Biochemist: How does a binder grip a surface that mixes exposed hydrophobic side chains with a run of carboxylates? It has to cover the first without burying the second unpaired. That is the problem at this site on a YtzH-like protein from Bacillaceae.

The target sequence is: MPLDYQNQVTLLKDLLSEHQTECCGTAAECEQIERLIKSLMVNANVNDHVKNVLMNIYDYSQSSKNASELNSHISSQQENLTHWIQEIDSFS

The starting minibinder, 93 residues long, is: SSPMEIKRQIRLIRILLNFLEQFKKKGQYEALEDLKEIIRNLASDGEKLDKELAKAIRELMEIIEEEAEEGIEKVIEKLRKVKERLEKELAAL

Predicted structure:
């Protein structure tokens, strides 16, 4: 088994926390977030709430990666990042 | 390097250290292949890495390839030293 569920959730939280705290990131980080979410969606029995949170984070990563000014987009998402990080704490 | 590039490299090191410590605690050999891909993805963003950081990452990739677990602690210590130096450089700007 590659990364277990808890490792994947920890990495997702770490990446989002870095974006939230530093208001900056990279396209590679957004791509890794997307990979983690795809894996979490398949690898766990997730309820509708967890699915919705993961989908919102996936959309955030897509939007950030495709934005003309990636760091400006991340900065604009500060309130959402704070909310999602709190939600991730309930995944375990 | 700019302050943002120094911060980005410190962030990469924190992520790597967090995973290496989890690997040590759990002994998760199966995670090594995913760790390689994570490192490639995160380190390949087209930005110039600090020389010592790049060397530590290459050593880590070799350890994963050869399954030489005894080298992981050495790489952890190198990453901590590079992080500390970069933090001092950032504080001096």
């Amino acid at each position: 088994m590659p990364l277990d569920y808890q490792n994947q959730v920890t990495l997702l939280k770490d990446l989002l926390s870095e974006h939230q705290t530093e208001c900056c990131g990279t396209a590679a980080e957004c791509e890794q977030i997307e990979r983690l979410i795809k894996s979490l969606m398949v690898n766990a029995n997730v309820n509708d709430h967890v699915k919705n949170v993961l989908m919102n984070i996936y959309d955030y990563s897509q939007s950030s990666k495709n934005a003309s000014e990636l760091n400006s987009h991340i900065s604009s998402q500060q309130e959402n990042l704070t909310h999602w990080i709190q939600e991730i704490d309930s995944f375990s | 390097s700019s302050p943002m590039e120094i911060k980005r490299q410190i962030r990469l090191i924190r992520i790597l250290l967090n995973f290496l410590e989890q690997f040590k605690k759990k002994g998760q050999y199966e995670a090594l292949e995913d760790l390689k891909e994570i490192i490639r993805n995160l380190a390949s963003d087209g930005e110039k890495l600090d020389k010592e950081l790049a060397k530590a990452i290459r050593e880590l990739m070799e350890i994963i390839e050869e399954e030489a677990e005894e080298g992981i602690e050495k790489v952890i210590e190198k990453l901590r030293k590079v992080k500390e130096r970069l933090e001092k450089e950032l504080a001096a700007l």

Structural biologist: The hydrophobic side includes the target's Met1, Pro2 and Leu3 in an N-terminal loop, and helical Leu11 and Leu15. Its acids include Asp4, Asp14, Glu18, Glu22 and Glu29. Every structure and outcome here is a computed prediction, untested by experiment.

Biochemist: Each step mutates the working design, meaning the best binder so far. The binder's loop residue Gln28 hydrogen-bonds to the target's Asp4 and Asn7. Does Gln28Glu improve it?

Structural biologist: It appears not; predicted binding worsens sharply, and no reliable pose emerges. Glutamate probably fails because it loses the amide's hydrogen-bond donor and brings negative charge beside the target's Asp4.

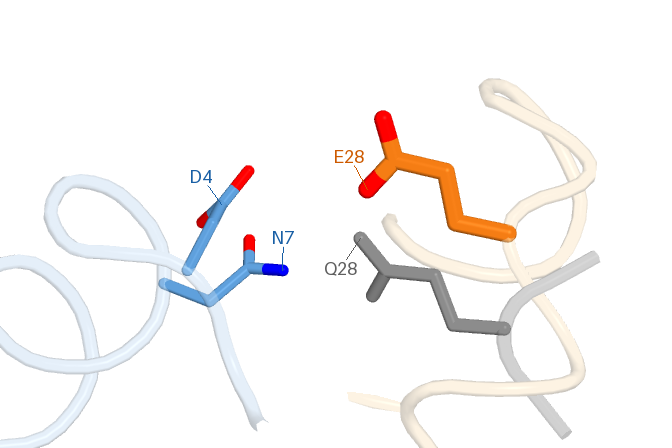
Gln28Glu near target Asp4 and Asn7, with the old side chain gray, the new one orange and target residues blue. The close-ups each come from a single predicted structure, whose polar contacts are dashed; the description keeps to bonds found in a majority of the models.

Biochemist: In the same binder loop, Ala31 rests against the target's Leu3. Is Ala31Met worse than the working design?

Structural biologist: Yes, it is predicted to be worse, and its placement is uncertain. There may be too little room for methionine.

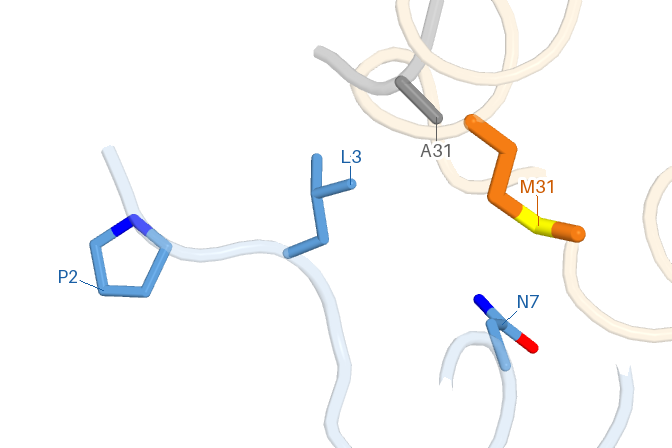
Ala31Met near target Pro2, Leu3 and Asn7.

Biochemist: Its neighbor Glu30 lies against the target's Met1. Is binding diminished with Glu30Tyr?

Structural biologist: No, predicted binding is essentially undiminished. Tyrosine meets the same Met1, suggesting that this contact needs no charge. With no gain, Glu30 stays.

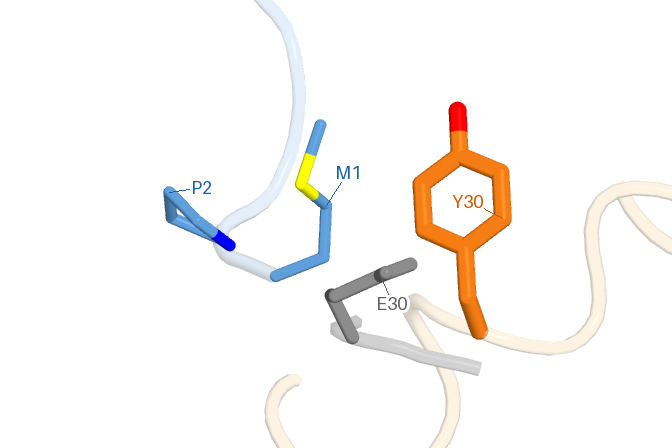
Glu30Tyr beside target Met1 and Pro2.

Biochemist: Does Ala31Gly/Asp34Asn/Asp45Leu improve the binder? Ala31 touches target Leu3, Asp34 in helix 2 touches target Pro2, and loop residue Asp45 touches target Thr26 and Ala28.

Structural biologist: It appears not; modelled binding is far worse, with no trustworthy arrangement. Glycine removes a methyl contact and two charges vanish, but their effects can't be separated.

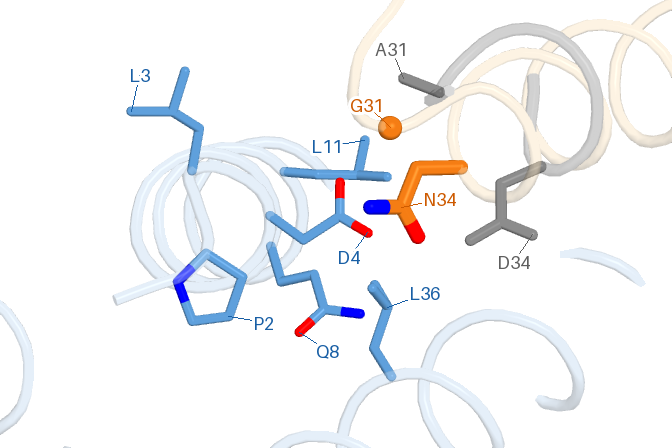
Asp34Asn and Ala31Gly with target Pro2, Leu3, Asp4 and Leu11.

Biochemist: Arg11, in the binder's helix 1, lies against target Glu18 and forms a salt bridge with target Glu29. Is Arg11Lys worse than the working design?

Structural biologist: Yes, far worse in the prediction, and the docking is unresolved. The charge is retained, so arginine's reach and its flat, multiple-donor guanidinium group probably matter.

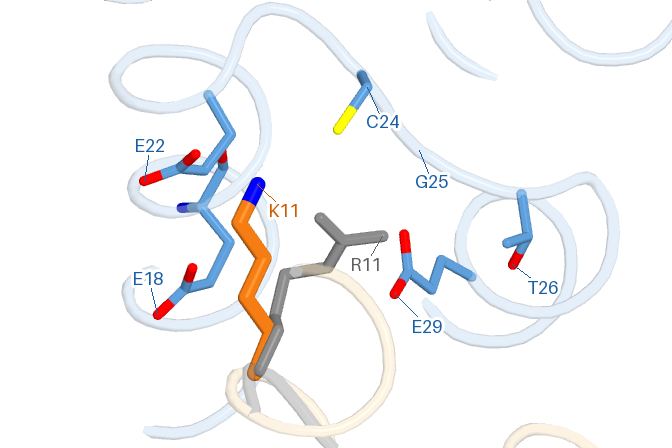
Arg11Lys laid onto the earlier pose, near target Glu18, Glu22 and Glu29.

Biochemist: A turn along, the binder's Ile15 only grazes target Leu11 and Leu15. Is binding diminished with Ile15Phe?

Structural biologist: Yes, predicted binding is greatly diminished, without a dependable pose. Light contact need not mean spare room, and the rigid ring may not fit.

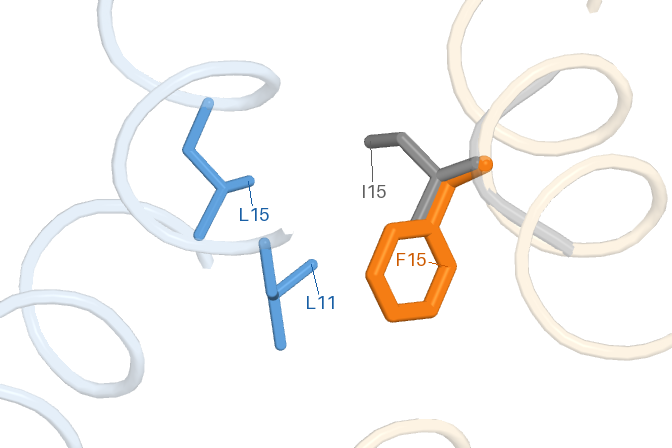
Ile15Phe laid onto the earlier pose, near target Leu11 and Leu15.

Biochemist: Is the binder improved by Gln22Asn/Lys26Ser/Asp34Glu? In helix 1, Gln22 brushes target Asn7 and Thr10, and Lys26 hydrogen-bonds to that Asn7. Asp34 touches target Pro2.

Structural biologist: It appears so, by a large predicted margin, and this becomes the working design. Asn22 and Ser26 keep their predecessors' contacts. Glu34 touches target Pro2 and Leu3 and hydrogen-bonds to Leu3's backbone. The binder's Gln28 gains contact with Leu3 and a bond to Pro2's backbone, while its Ile15 settles against target Leu15. Glutamate's extra reach may help secure the target's N-terminal loop, though no single mutation can take the credit.

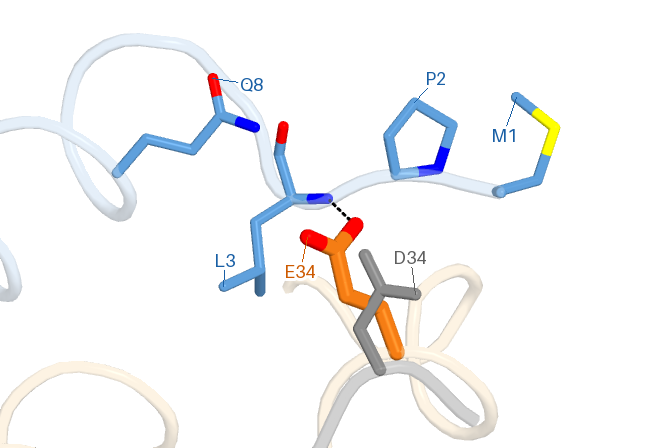
Asp34Glu with target Met1, Pro2, Leu3 and Gln8.

Biochemist: The binder's Gln28 now engages target Pro2, Leu3, Asp4 and Asn7, whereas its Glu67, in a loop, and Glu77, in helix 4, make no lasting contact. Is Gln28Glu/Glu67Asp/Glu77Lys worse than the working design?

Structural biologist: Yes, it is predicted to be much worse, with no credible docking. Gln28Glu is the likeliest cause, given its earlier effect alone, but the other two may contribute.

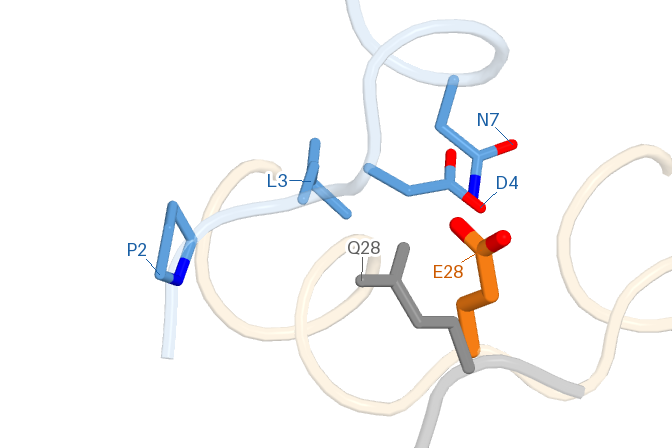
Gln28Glu laid onto the earlier pose, near target Pro2, Leu3, Asp4 and Asn7.

Biochemist: Is binding diminished with Asn18Arg/Ser26Lys/Gln28Asn? The binder's Asn18, in helix 1, skims target Asp14, Ser26 bonds to target Asn7, and Gln28 holds the target's N-terminal loop.

Structural biologist: Yes, computed binding falls steeply, and the pose is uncertain. Lys26 was compatible with the starting pose, so I suspect the shortened residue 28 or the bulky Arg18, but this step can't decide.

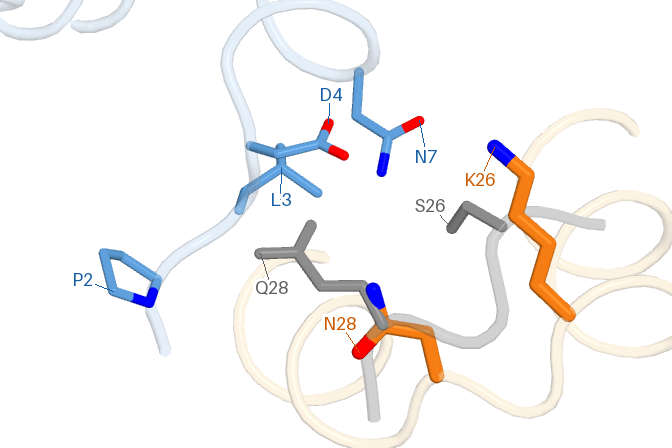
Gln28Asn and Ser26Lys near target Pro2, Leu3, Asp4 and Asn7.

Biochemist: Glu73, in the binder's helix 4, has no persistent contact with the target. Does Glu73Lys improve things?

Structural biologist: It appears so; predicted binding is far better, and the mutation joins the working design. Lys73 makes no lasting contact either, and the binder's Arg8 loosens against target Thr26, so contacts don't explain the gain. A more positive binder might suit this acidic target, or the binder's own fold might benefit.

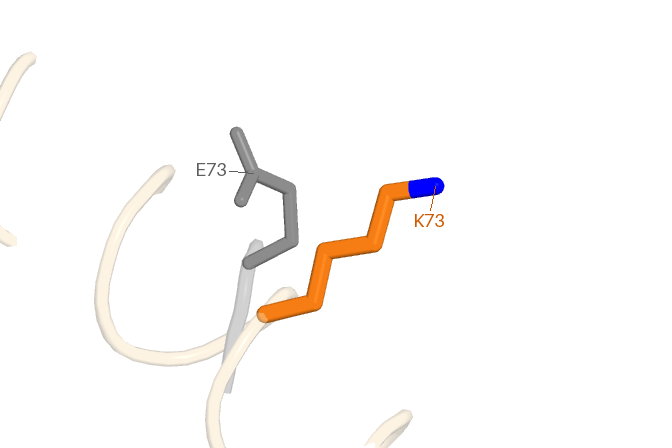
Glu73Lys, with no target residue close enough to draw.

Biochemist: The binder's Arg14, in helix 1, forms salt bridges with target Glu18 and Glu22. Its Ser26 bonds to target Asn7, and Asn41, in helix 2, to target Gln32. Is Arg14Asn/Ser26Asn/Asn41Glu worse than the working design?

Structural biologist: Yes, much worse by prediction, with no settled placement. Losing the salt bridges while adding an acid is a plausible cause, though none of these mutations is isolated.

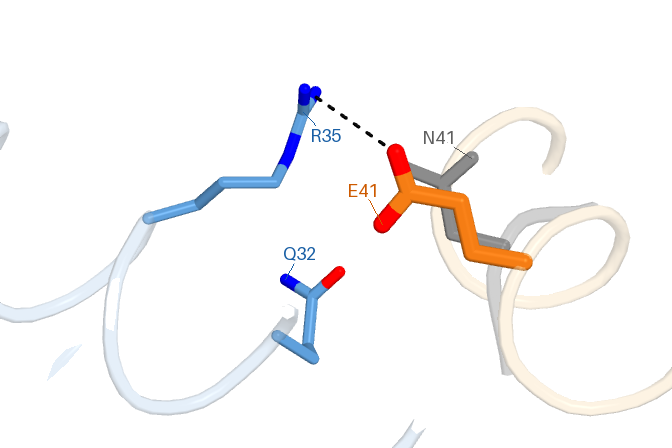
Asn41Glu near target Gln32 and Arg35.

Biochemist: Is binding diminished with Arg11Tyr/Phe19Met/Ile38Leu? Arg11 now touches target Glu22 and Cys24 and pairs with target Glu29. Phe19, in helix 1, covers target Leu3 and Leu11, and Ile38, in helix 2, meets target Leu3 and Gln32.

Structural biologist: Yes, predicted binding is heavily diminished, and the binder docks differently. Tyr11 lies against the target's Met55, Tyr58 and Asp59, Met19 against its Lys38, and Leu38 against its Val42. Removing a salt bridge while reshaping two hydrophobic contacts probably undermines the original fit.

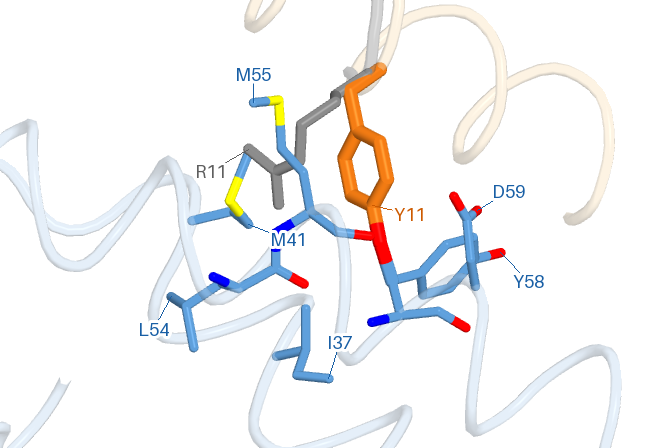
Arg11Tyr with the old binder laid onto the new pose, near target Met55, Tyr58 and Asp59.

Biochemist: Does Gln28Asn alone improve the binder? The glutamine bonds to the target's backbone at Pro2 and Asp4 and lies against its Leu3 and Asp4.

Structural biologist: It appears not; modelled binding worsens greatly. Asn28 only brushes target Asp4 and Asn7, although the binder's Asn22 gains contact with target Thr10. Asparagine seems too short, and glutamate has the length without the amide, so this position apparently needs both.

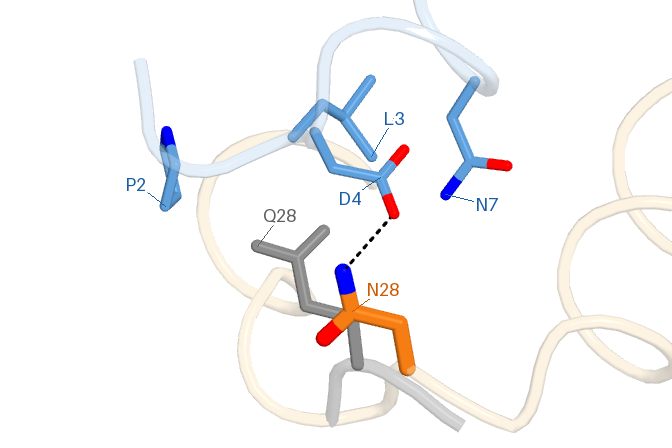
Gln28Asn near target Pro2, Leu3, Asp4 and Asn7.

Biochemist: The binder's Ile15 now sits against target Leu15 and Glu18. Is Ile15Arg worse than the working design?

Structural biologist: Yes, predicted binding is far worse, and no pose is convincing, despite the acids nearby. Together with the phenylalanine result, that suggests a snug space suited to a compact hydrophobic residue.

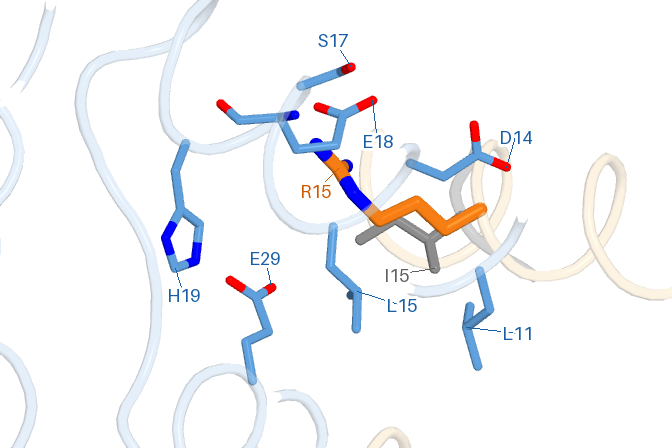
Ile15Arg laid onto the earlier pose, near target Leu11, Asp14, Leu15 and Glu18.

Biochemist: Is binding diminished with Asn18Asp/Asn22Arg/Glu34Lys? Both binder asparagines graze target Asp14, and Asn22 also skims target Asn7 and Thr10. Glu34 touches target Pro2 and Leu3 and bonds to Leu3's backbone.

Structural biologist: Yes, severely in the prediction, leaving the docking unclear. Lysine cannot accept a backbone hydrogen bond as glutamate can, and Asp18 may repel target Asp14. Any of the three could contribute, but added positive charge evidently guarantees nothing.

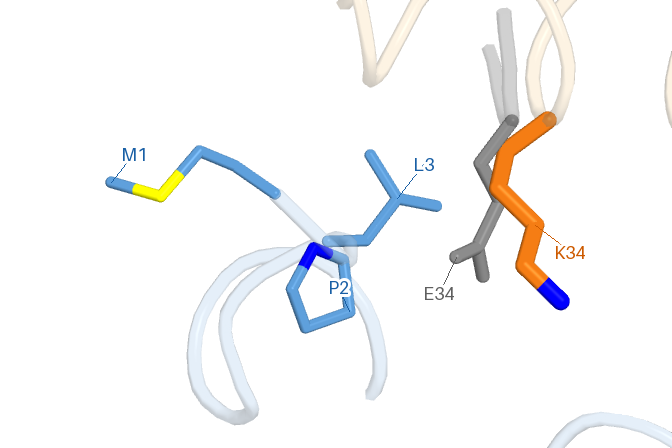
Glu34Lys near target Met1, Pro2 and Leu3.

Biochemist: Arg8, in the binder's helix 1, makes only glancing contact with target Thr26. Does Arg8Pro improve the binder?

Structural biologist: It appears not; predicted binding hardly changes, so Arg8 stays. Pro8 has no lasting target contact, while the binder's Asn41 picks up target Arg35. Proline usually strains a helix, but may be tolerated this near its start, where the arginine seems to contribute little.

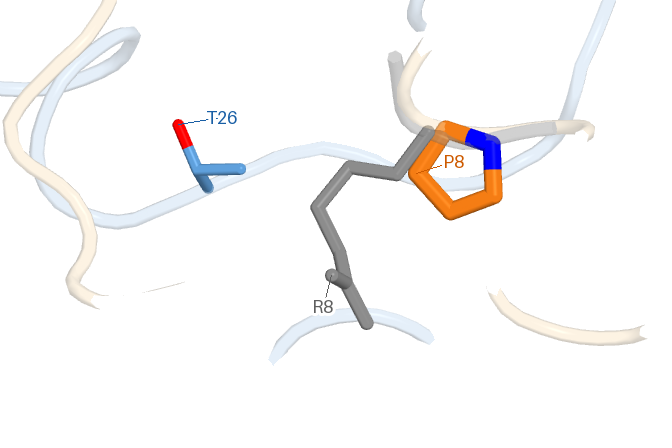
Arg8Pro near target Thr26.

Biochemist: Which design is best overall?

Structural biologist: The one carrying Gln22Asn/Lys26Ser/Asp34Glu/Glu73Lys. It is predicted to bind far better than the start, with a confidently modelled interface.

Its sequence is: SSPMEIKRQIRLIRILLNFLENFKKSGQYEALEELKEIIRNLASDGEKLDKELAKAIRELMEIIEEEAEEGIKKVIEKLRKVKERLEKELAAL

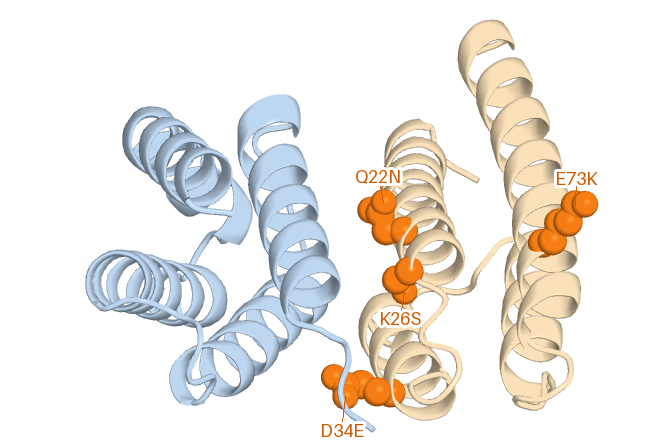
The final complex, with the target pale blue, the binder pale orange and side chains that differ from the start as orange spheres.

Biochemist: So what does this target want from a binder?

Structural biologist: The predictions favor a close fit around the target's N-terminal loop, with glutamine at binder position 28 bonding to the backbone and a small alanine at 31. Glu34 adds another backbone bond, though its benefit appears only alongside Asn22 and Ser26. At the acidic patch, they favor arginine at binder position 11, pairing with target Glu29, and Arg14 bridges target Glu18 and Glu22.

Between those regions, they favor compact Ile15 against target Leu15, while the binder's Phe19, Phe23 and Ile38 cover target Leu3. The binder's Asn41, Leu42 and Asp45 complete the contact along the target's Thr26 to Gln32 stretch. Support for those six, and for Arg14, comes from modelled contacts or combined mutations only. Away from the interface, lysine is favored at binder position 73, for uncertain reasons.

Binder positions 8 and 30 look tolerant. The predictions argue against an acid or a shorter amide at 28, larger side chains at 15 or 31, and even the conservative change to lysine at 11.